# A helical minibinder against a CYTH domain protein

The target is a CYTH domain-containing protein from Carnobacteriaceae. Its binding site spans strands and loops, with hydrophobic side chains flanked by charged and polar ones.

Target sequence: MGTLIEKEIRTGLSEQDYHKLYQVFECQNRKKIMQENYYFDTKDFDLRHHQLGLRIRLDDIQAEYTLKEPLSDKQKLETTDILSLDDAKEHLTHGTFPKKHVSQKLDQYHIYDTDLCQIGSLKNERYEINTLQGLWVLDKSHFPNGISYELEFEYIHSTKPFFDFLETHAIPFQDIPTKLARAVSKL

Starting binder, 66 residues: MTDEELAAEVIARIDQGGLPPDPAKADRIFELIRRTPDDEDKQAFAEFQRQRYARRHGLGEEWLRR

Folding the sequences together gives this model.
């Protein structure tokens, strides 16, 4: 199976607030996860028209081929196929895609591998902080046109701990576009 | 071992590079947390982390149903 519900909330951060949270989370003592993200659509933007997101993400261990489908305001369905780094690099080089759960989902939208092309990319520096209330994620993202910072919270029960945390650290809530939307922006 | 001590140990293992690569050992640790009958927060935490563990290690639905 490869489909899970993702429950998350996020805020944009100023560079100053990013560095403040880096210290609060003691990120110097944590593993930095380096990610490369490649985003795909058809030349007719079929995925965007269905509000779908399609990516291949590589880290230092493995790669993921992921389709995100809208479910509700703060929830998405994620269908994921795990790849080795070598397989993912070969796919990126040759413009091919795995024939697993993601391709089966795309078939339901009549979107086929031969119609897909890369539409954007970003590199991400990530720290993950696990707590009993959920997973905190501190991101520094390198887009073609700049750097952005964000805090994400994958919640178990509710978003209340997220807003309490922002209040405690005097961080303003900033609604921001998805990483996909920013990775394909030509600014 | 108290429920707080167990939860702290699980968090520390996850934060220090994740659970052991042996899925059977990882599943037993999550089962221990799930069987703590009077702490719904720790049970929910264990299920949350179990799903993340499965995703990160390419484990299938059969493992999750266990």
């Amino acid at each position: 199976m490869g489909t899970l519900i993702e429950k998350e909330i996020r805020t944009g951060l100023s560079e100053q607030d990013y560095h403040k949270l880096y210290q609060v989370f003691e990120c110097q003592n944590r593993k930095k996860i380096m990610q490369e993200n490649y985003y795909f659509d058809t030349k007719d933007f079929d995925l965007r028209h269905h509000q779908l997101g399609l990516r291949i993400r590589l880290d230092d261990i493995q790669a993921e081929y992921t389709l995100k489908e809208p479910l509700s305001d703060k929830q998405k369905l994620e269908t994921t196929d795990i790849l080795s780094l070598d397989d993912a690099k070969e796919h990126l080089t040759h413009g091919t895609f795995p024939k697993k759960h993601v391709s089966q989902k795309l078939d339901q939208y009549h979107i086929y591998d031969t119609d897909l092309c890369q539409i954007g990319s970003l590199k991400n520096e990530r720290y993950e902080i696990n707590t009993l209330q959920g997973l905190w994620v501190l991101d520094k993202s390198h887009f073609p046109n700049g750097i952005s910072y964000e805090l994400e919270f994958e919640y178990i029960h509710s978003t209340k701990p997220f807003f309490d945390f922002l209040e405690t650290h005097a961080i303003p809530f900033q609604d921001i576009p998805t990483k996909l939307a920013r990775a394909v922006s030509k600014l | 071992m108290t429920d707080e001590e167990l939860a702290a140990e699980v968090i520390a293992r996850i934060d220090q590079g994740g659970l052991p690569p042996d899925p059977a050992k990882a599943d037993r640790i999550f089962e221990l947390i799930r069987r703590t009958p009077d702490d719904e927060d720790k049970q929910a935490f264990a299920e949350f982390q179990r799903q993340r563990y499965a995703r990160r290690h390419g484990l299938g639905e059969e493992w999750l149903r266990r």

Binder helix 3 sets F45 against target T131, L132 and I156, and F48 against target G134, L135, E154 and I156. Further along, Q49 hydrogen-bonds to target N130, R52 pairs with target E128, R55 rests on target L4, and the R56 backbone bonds to target Q62. From helix 1, D15 reaches target R30 and N130.

All structures and binding changes here are computed, not measured. Each step mutates the best design so far and is compared with it.

## The middle of helix 3 and the surrounding scaffold

The first step changes the binder from I to N at position 11 and F to Y at position 48. Predicted binding is reduced. I11 was grazing target L132, and F48 lay on the patch around target L135. Both mutations add polarity beside hydrophobic surface, but the variant cannot be placed reliably, and their effects cannot be separated.

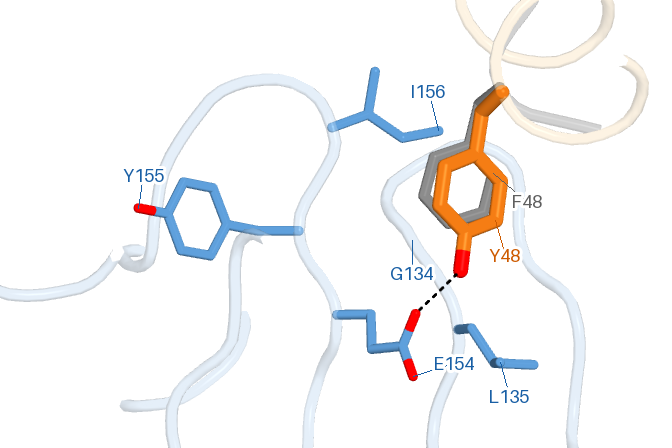
F to Y at position 48 near target L135, E154 and I156, with the old side chain gray, the new one orange and target residues blue. Each close-up shows one of several predicted models, with close polar atoms joined by dashes; the discussion ignores those that don't recur across predictions.

With R to H at position 52, the binder is predicted to grip about as tightly, and the starting design stays. Histidine keeps the contact with target L135 but loses the salt bridge to E128, suggesting that this charge pair contributes little.

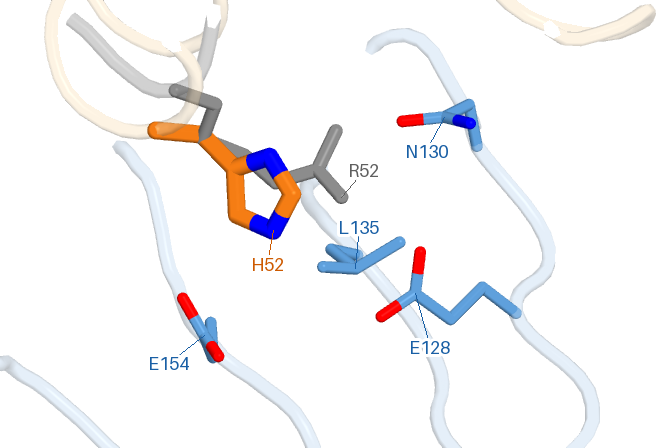
R to H at position 52, with target E128, L135 and E154.

Next come L to A at position 32 and D to N at position 38. The computed effect is favorable, and both are carried forward. Neither position holds a steady target contact, before or after. Elsewhere, I11 gains target N130, R55 gains target T80, and R52 forms a salt bridge with target E154, so the binder may be settling slightly differently.

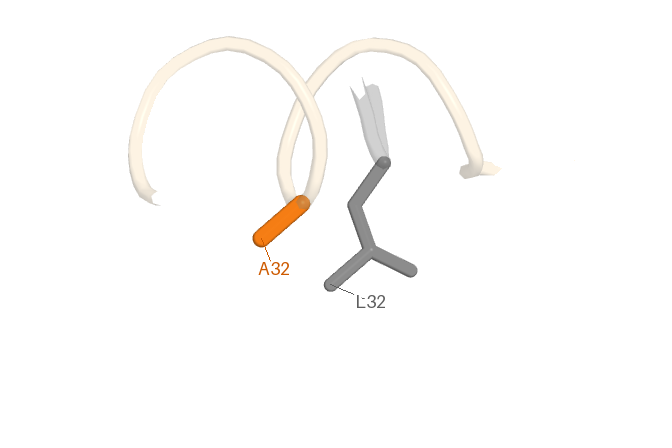
L to A at position 32, with no target residue close enough to draw.

Changing I to F at position 14 and L to Y at position 64 is predicted to lower affinity. The original side chains only brush target N130 and L4, respectively. Aromatic rings may be too bulky here, though there is no dependable model of the complex to check.

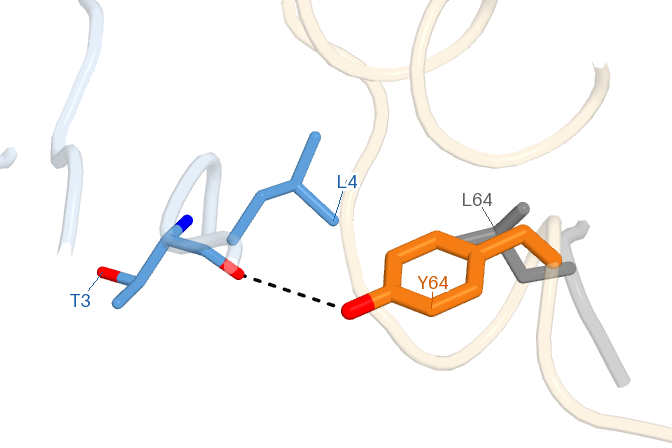
L to Y at position 64, beside target T3 and L4.

After F to V at position 48, predicted binding falls sharply. The phenyl ring was covering target L135, E154 and I156, and with valine the binder finds no convincing placement. As this mutation comes alone, it implicates position 48 directly: valine is hydrophobic too, but probably too short to cover the patch.

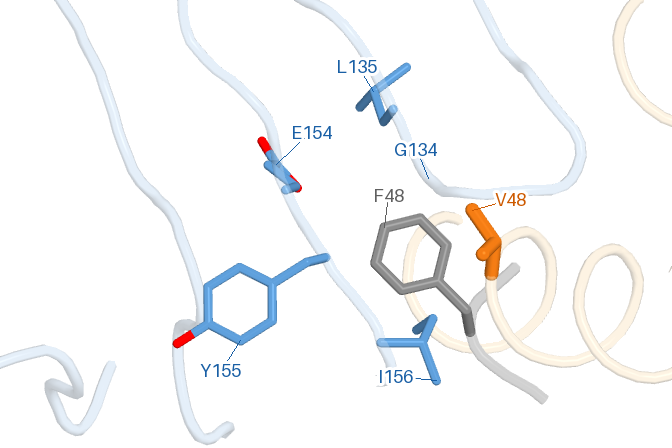
F to V at position 48, facing target L135, E154 and I156.

With E to D at both positions 4 and 31, the binder is expected to hold more tightly, and this becomes the best design so far. These helix 1 and helix 2 residues keep their charge and have no steady target contact in either form. The contacts do not explain the gain.

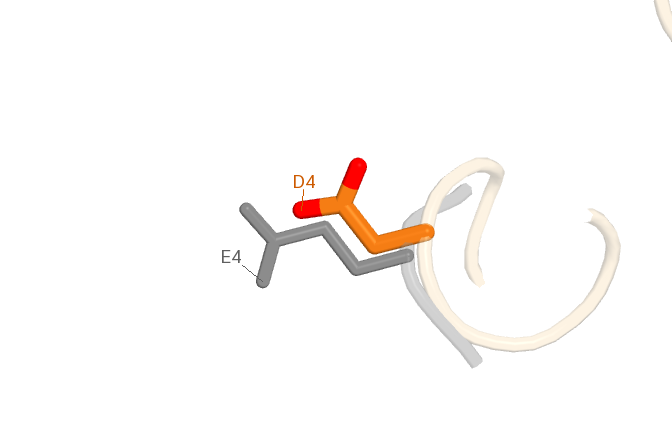
E to D at position 4, with no target residue within drawing range.

## Around target N130 and the neighboring hydrophobic patch

D to Q at position 15 is about neutral for predicted binding and is not kept. Glutamine still lies against target N130 and bonds to its backbone, but gives up the other hydrogen bond to N130 and the salt bridge to target R30. Binder I11 also slips off N130. The charge at position 15 appears dispensable.

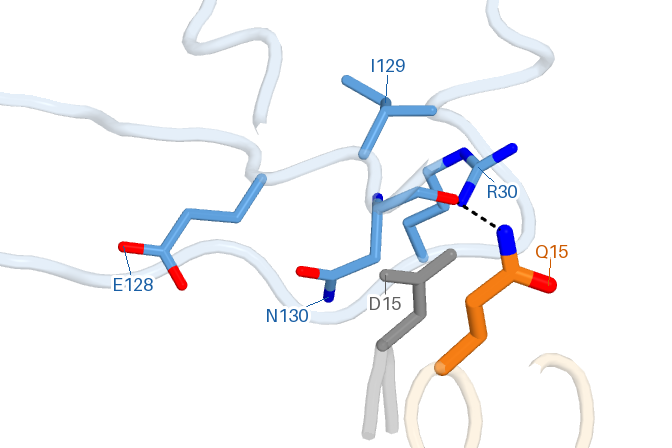
D to Q at position 15, with target R30 and N130.

F to I at position 48 with Q to T at position 49 is computed to be strongly affinity-reducing. The ring on target L135 and I156 and the amide bonded to target N130 both give way to shorter, β-branched residues, which suit a helix less well. The resulting placement is uncertain, but the outcome echoes valine at 48.

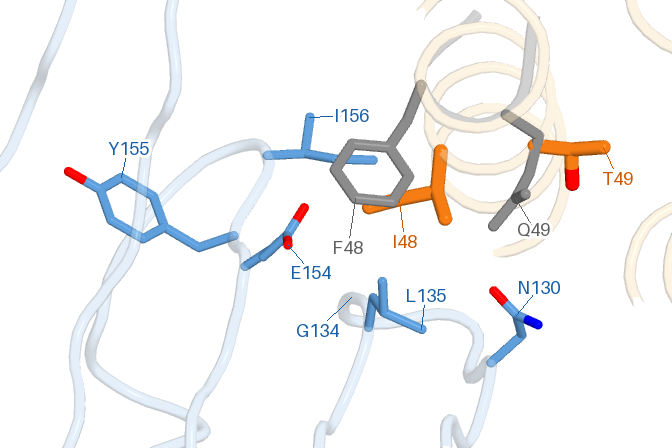
F to I at position 48 and Q to T at position 49, with target N130, L135 and I156.

Following F to R at position 48 and E to D at position 62, modelled binding drops steeply, and no trustworthy complex emerges. E62, in helix 4, had no steady target contact. I suspect the arginine, which brings a charge to target L135 and I156 where the ring lay, although the pairing prevents proof.

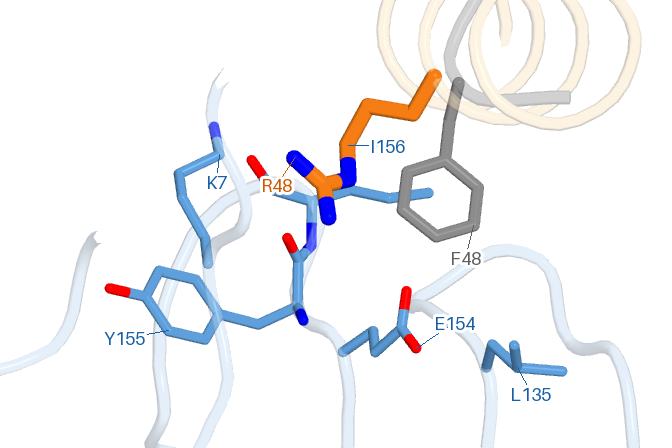
F to R at position 48, laid onto the earlier design's pose, with target K7, L135, E154 and I156.

The form with I to A at position 14 and G to F at position 18 is predicted to grip far less tightly. I14 only skimmed target N130, and G18 sits in a loop with no steady contact. Trimming the helix residue or enlarging the loop residue could disturb the binder's own fold, but the model is too uncertain to tell.

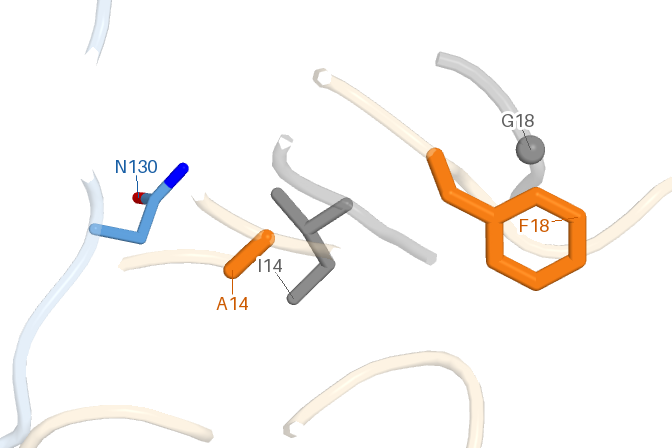
I to A at position 14 and G to F at position 18, laid onto the earlier design's pose, with target N130.

I to A at position 11 with F to W at position 45 is unfavorable for predicted binding. Alanine gives up the contacts with target N130 and L132. Tryptophan stays on target L132 and I156, trading packing against T131 for a hydrogen bond to its backbone. F48 picks up target G134, but D15 loses its bonds to target R30 and N130, suggesting that helix 1 has loosened.

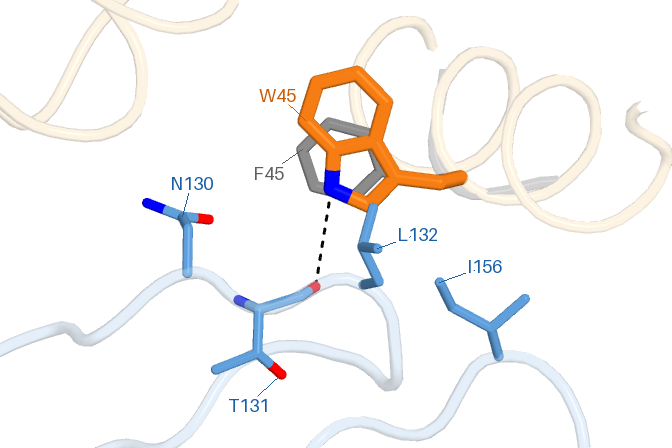
F to W at position 45, with target T131, L132 and I156.

G to D at position 18 is predicted to enhance affinity greatly, and it is carried forward. Neither residue makes steady contact with the target, and the only interface change is that D15 stops packing against target N130. Aspartate might restrain the loop, but the contacts themselves offer no explanation.

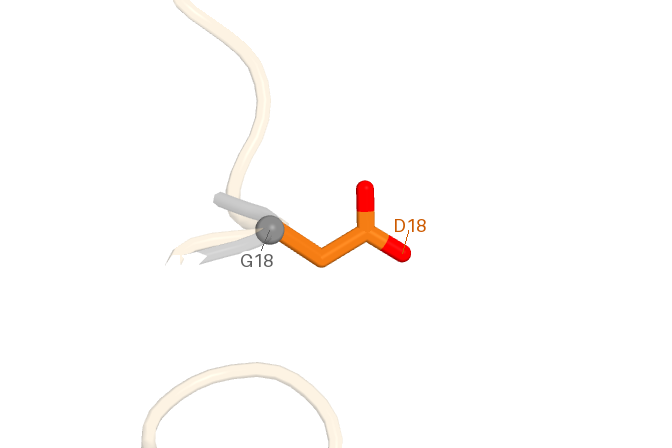
G to D at position 18, with no target residue near enough to show.

## Along helix 3 and back to helix 1

After F to M at position 48 and R to Q at position 56, predicted binding is much weaker. Methionine touches the same target residues as the ring, though perhaps less snugly. By now R56 has a salt bridge to target D59 and packs against Q62; glutamine keeps only the backbone hydrogen bond to Q62. Either mutation could be responsible.

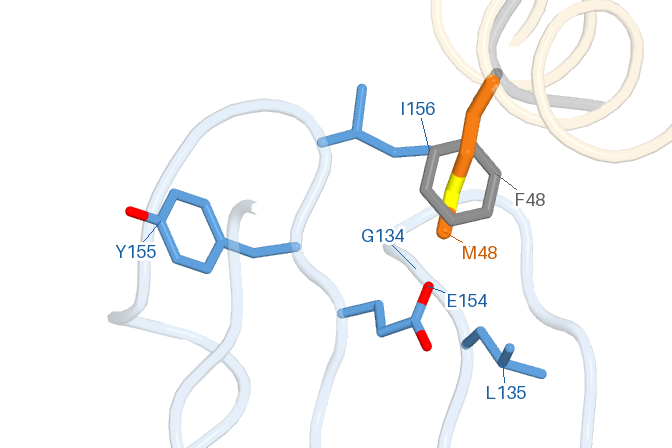
F to M at position 48, against target L135, E154 and I156.

With A to M at position 44 and R to H at position 56, the modelled grip is far looser. Methionine settles against target I156 and H157, which alanine scarcely reached, while binder K42 leaves target L132. Histidine, like glutamine, keeps only the backbone bond to target Q62. That shared loss suggests position 56 needs arginine's reach and charge.

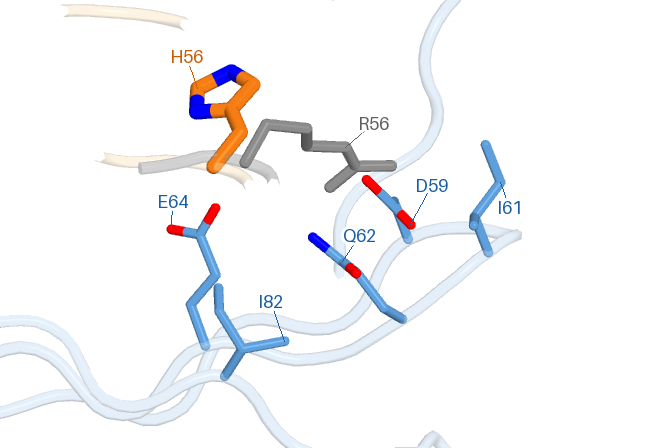
R to H at position 56, with target D59, Q62 and E64.

Q to M at position 49 with L to I at position 59 has a strongly unfavorable computed effect, leaving the binder's placement unresolved. Binder L59 is a loop residue without steady contacts. Methionine cannot reproduce glutamine's hydrogen bond to target N130, a plausible cause that this pair does not isolate.

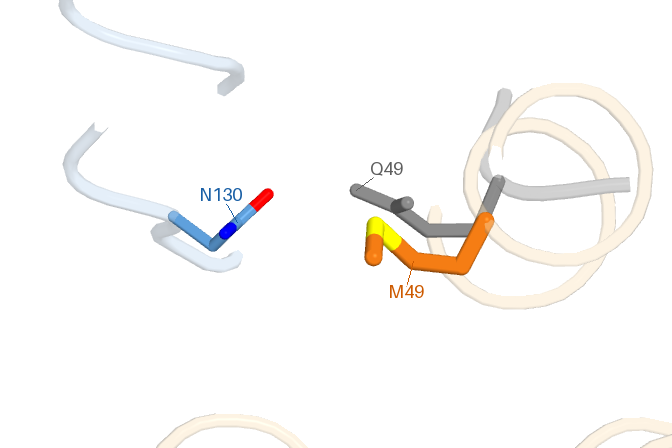
Q to M at position 49, beside target N130.

T to I at position 36 with D to E at position 41 is predicted to raise affinity, and both are kept. Loop position 36 makes no steady contact either way. At 41, a hydrogen bond to target H157 is exchanged for one to Q133, plus packing on L132. The longer acid may fit this loop better, although the credit belongs to the pair.

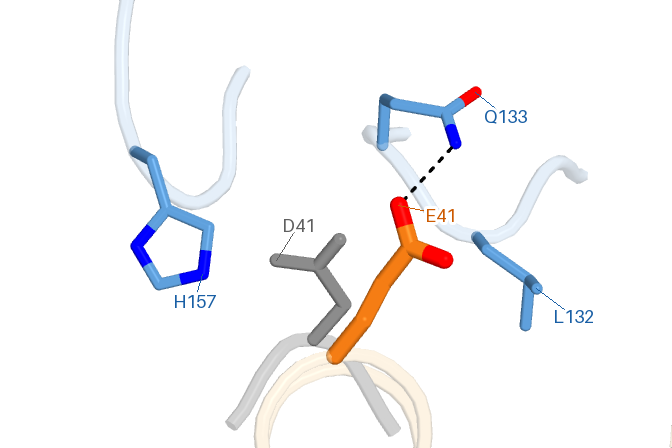
D to E at position 41, with target L132, Q133 and H157.

Binding after I to V at position 14 and Q to N at position 16 is predicted to decline. Valine sits more firmly on target N130 than isoleucine did, but asparagine loses glutamine's hydrogen bond to the backbone of target N29, presumably because it is shorter.

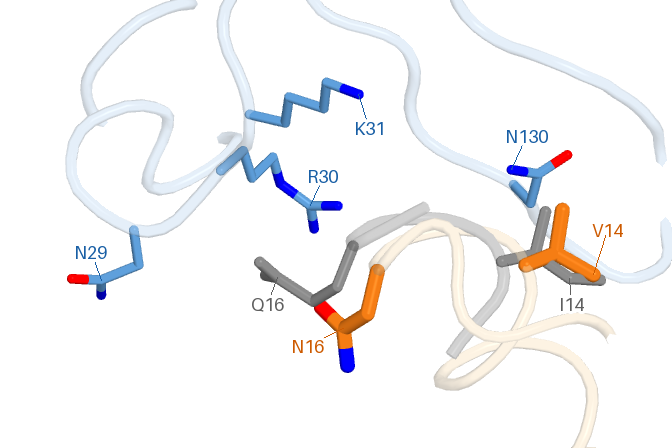
Q to N at position 16 and I to V at position 14, with target N29, R30 and N130.

With I to L at position 14 and F to L at position 45, the binder is expected to hold much less tightly. L14 rests on target N130, but L45 touches target I156 instead of T131 and L132. Q16 also loses target N29, and K42 loses target L132. The missing ring may cost the binder its seat on that loop.

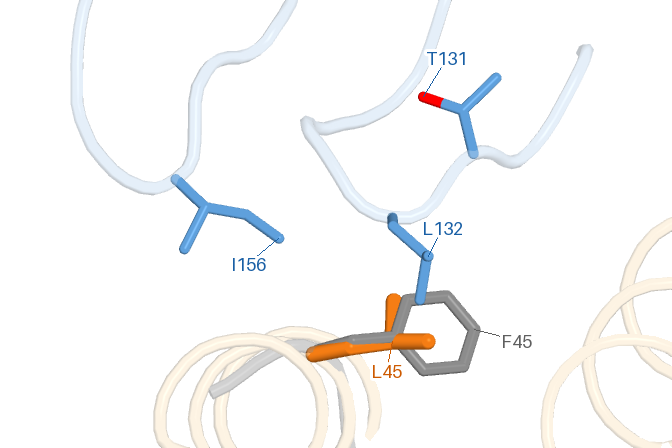
F to L at position 45, with target T131, L132 and I156.

## What the target asks of a binder

The best design overall carries aspartate at positions 4, 18 and 31, plus A32, I36, N38 and E41. It is predicted to bind far better than the start, with a confidently modelled interface.

Final sequence: MTDDELAAEVIARIDQGDLPPDPAKADRIFDAIRRIPNDEEKQAFAEFQRQRYARRHGLGEEWLRR

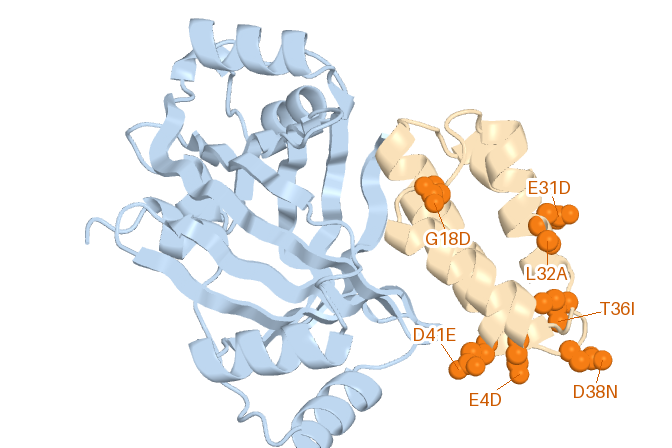
The final complex, with the target pale blue, the binder pale orange and side chains that differ from the start as orange spheres.

The predictions favor phenylalanine at binder position 48, on target L135 and I156, and at 45, on target T131 and L132, with hydrophobic I11 alongside. Around these, they favor long polar side chains: Q49 for target N130, Q16 for the target N29 backbone, E41 for target Q133, and R56 for target D59, Q62 and E64. Apart from position 48, these preferences rest wholly on paired mutations.

The salt bridges from binder D15 and R52 look negotiable. The predictions argue against shrinking position 48, removing the charge at 56, or replacing I14, which may support the binder's fold. They also reward changes away from the contact surface, most clearly aspartate at position 18.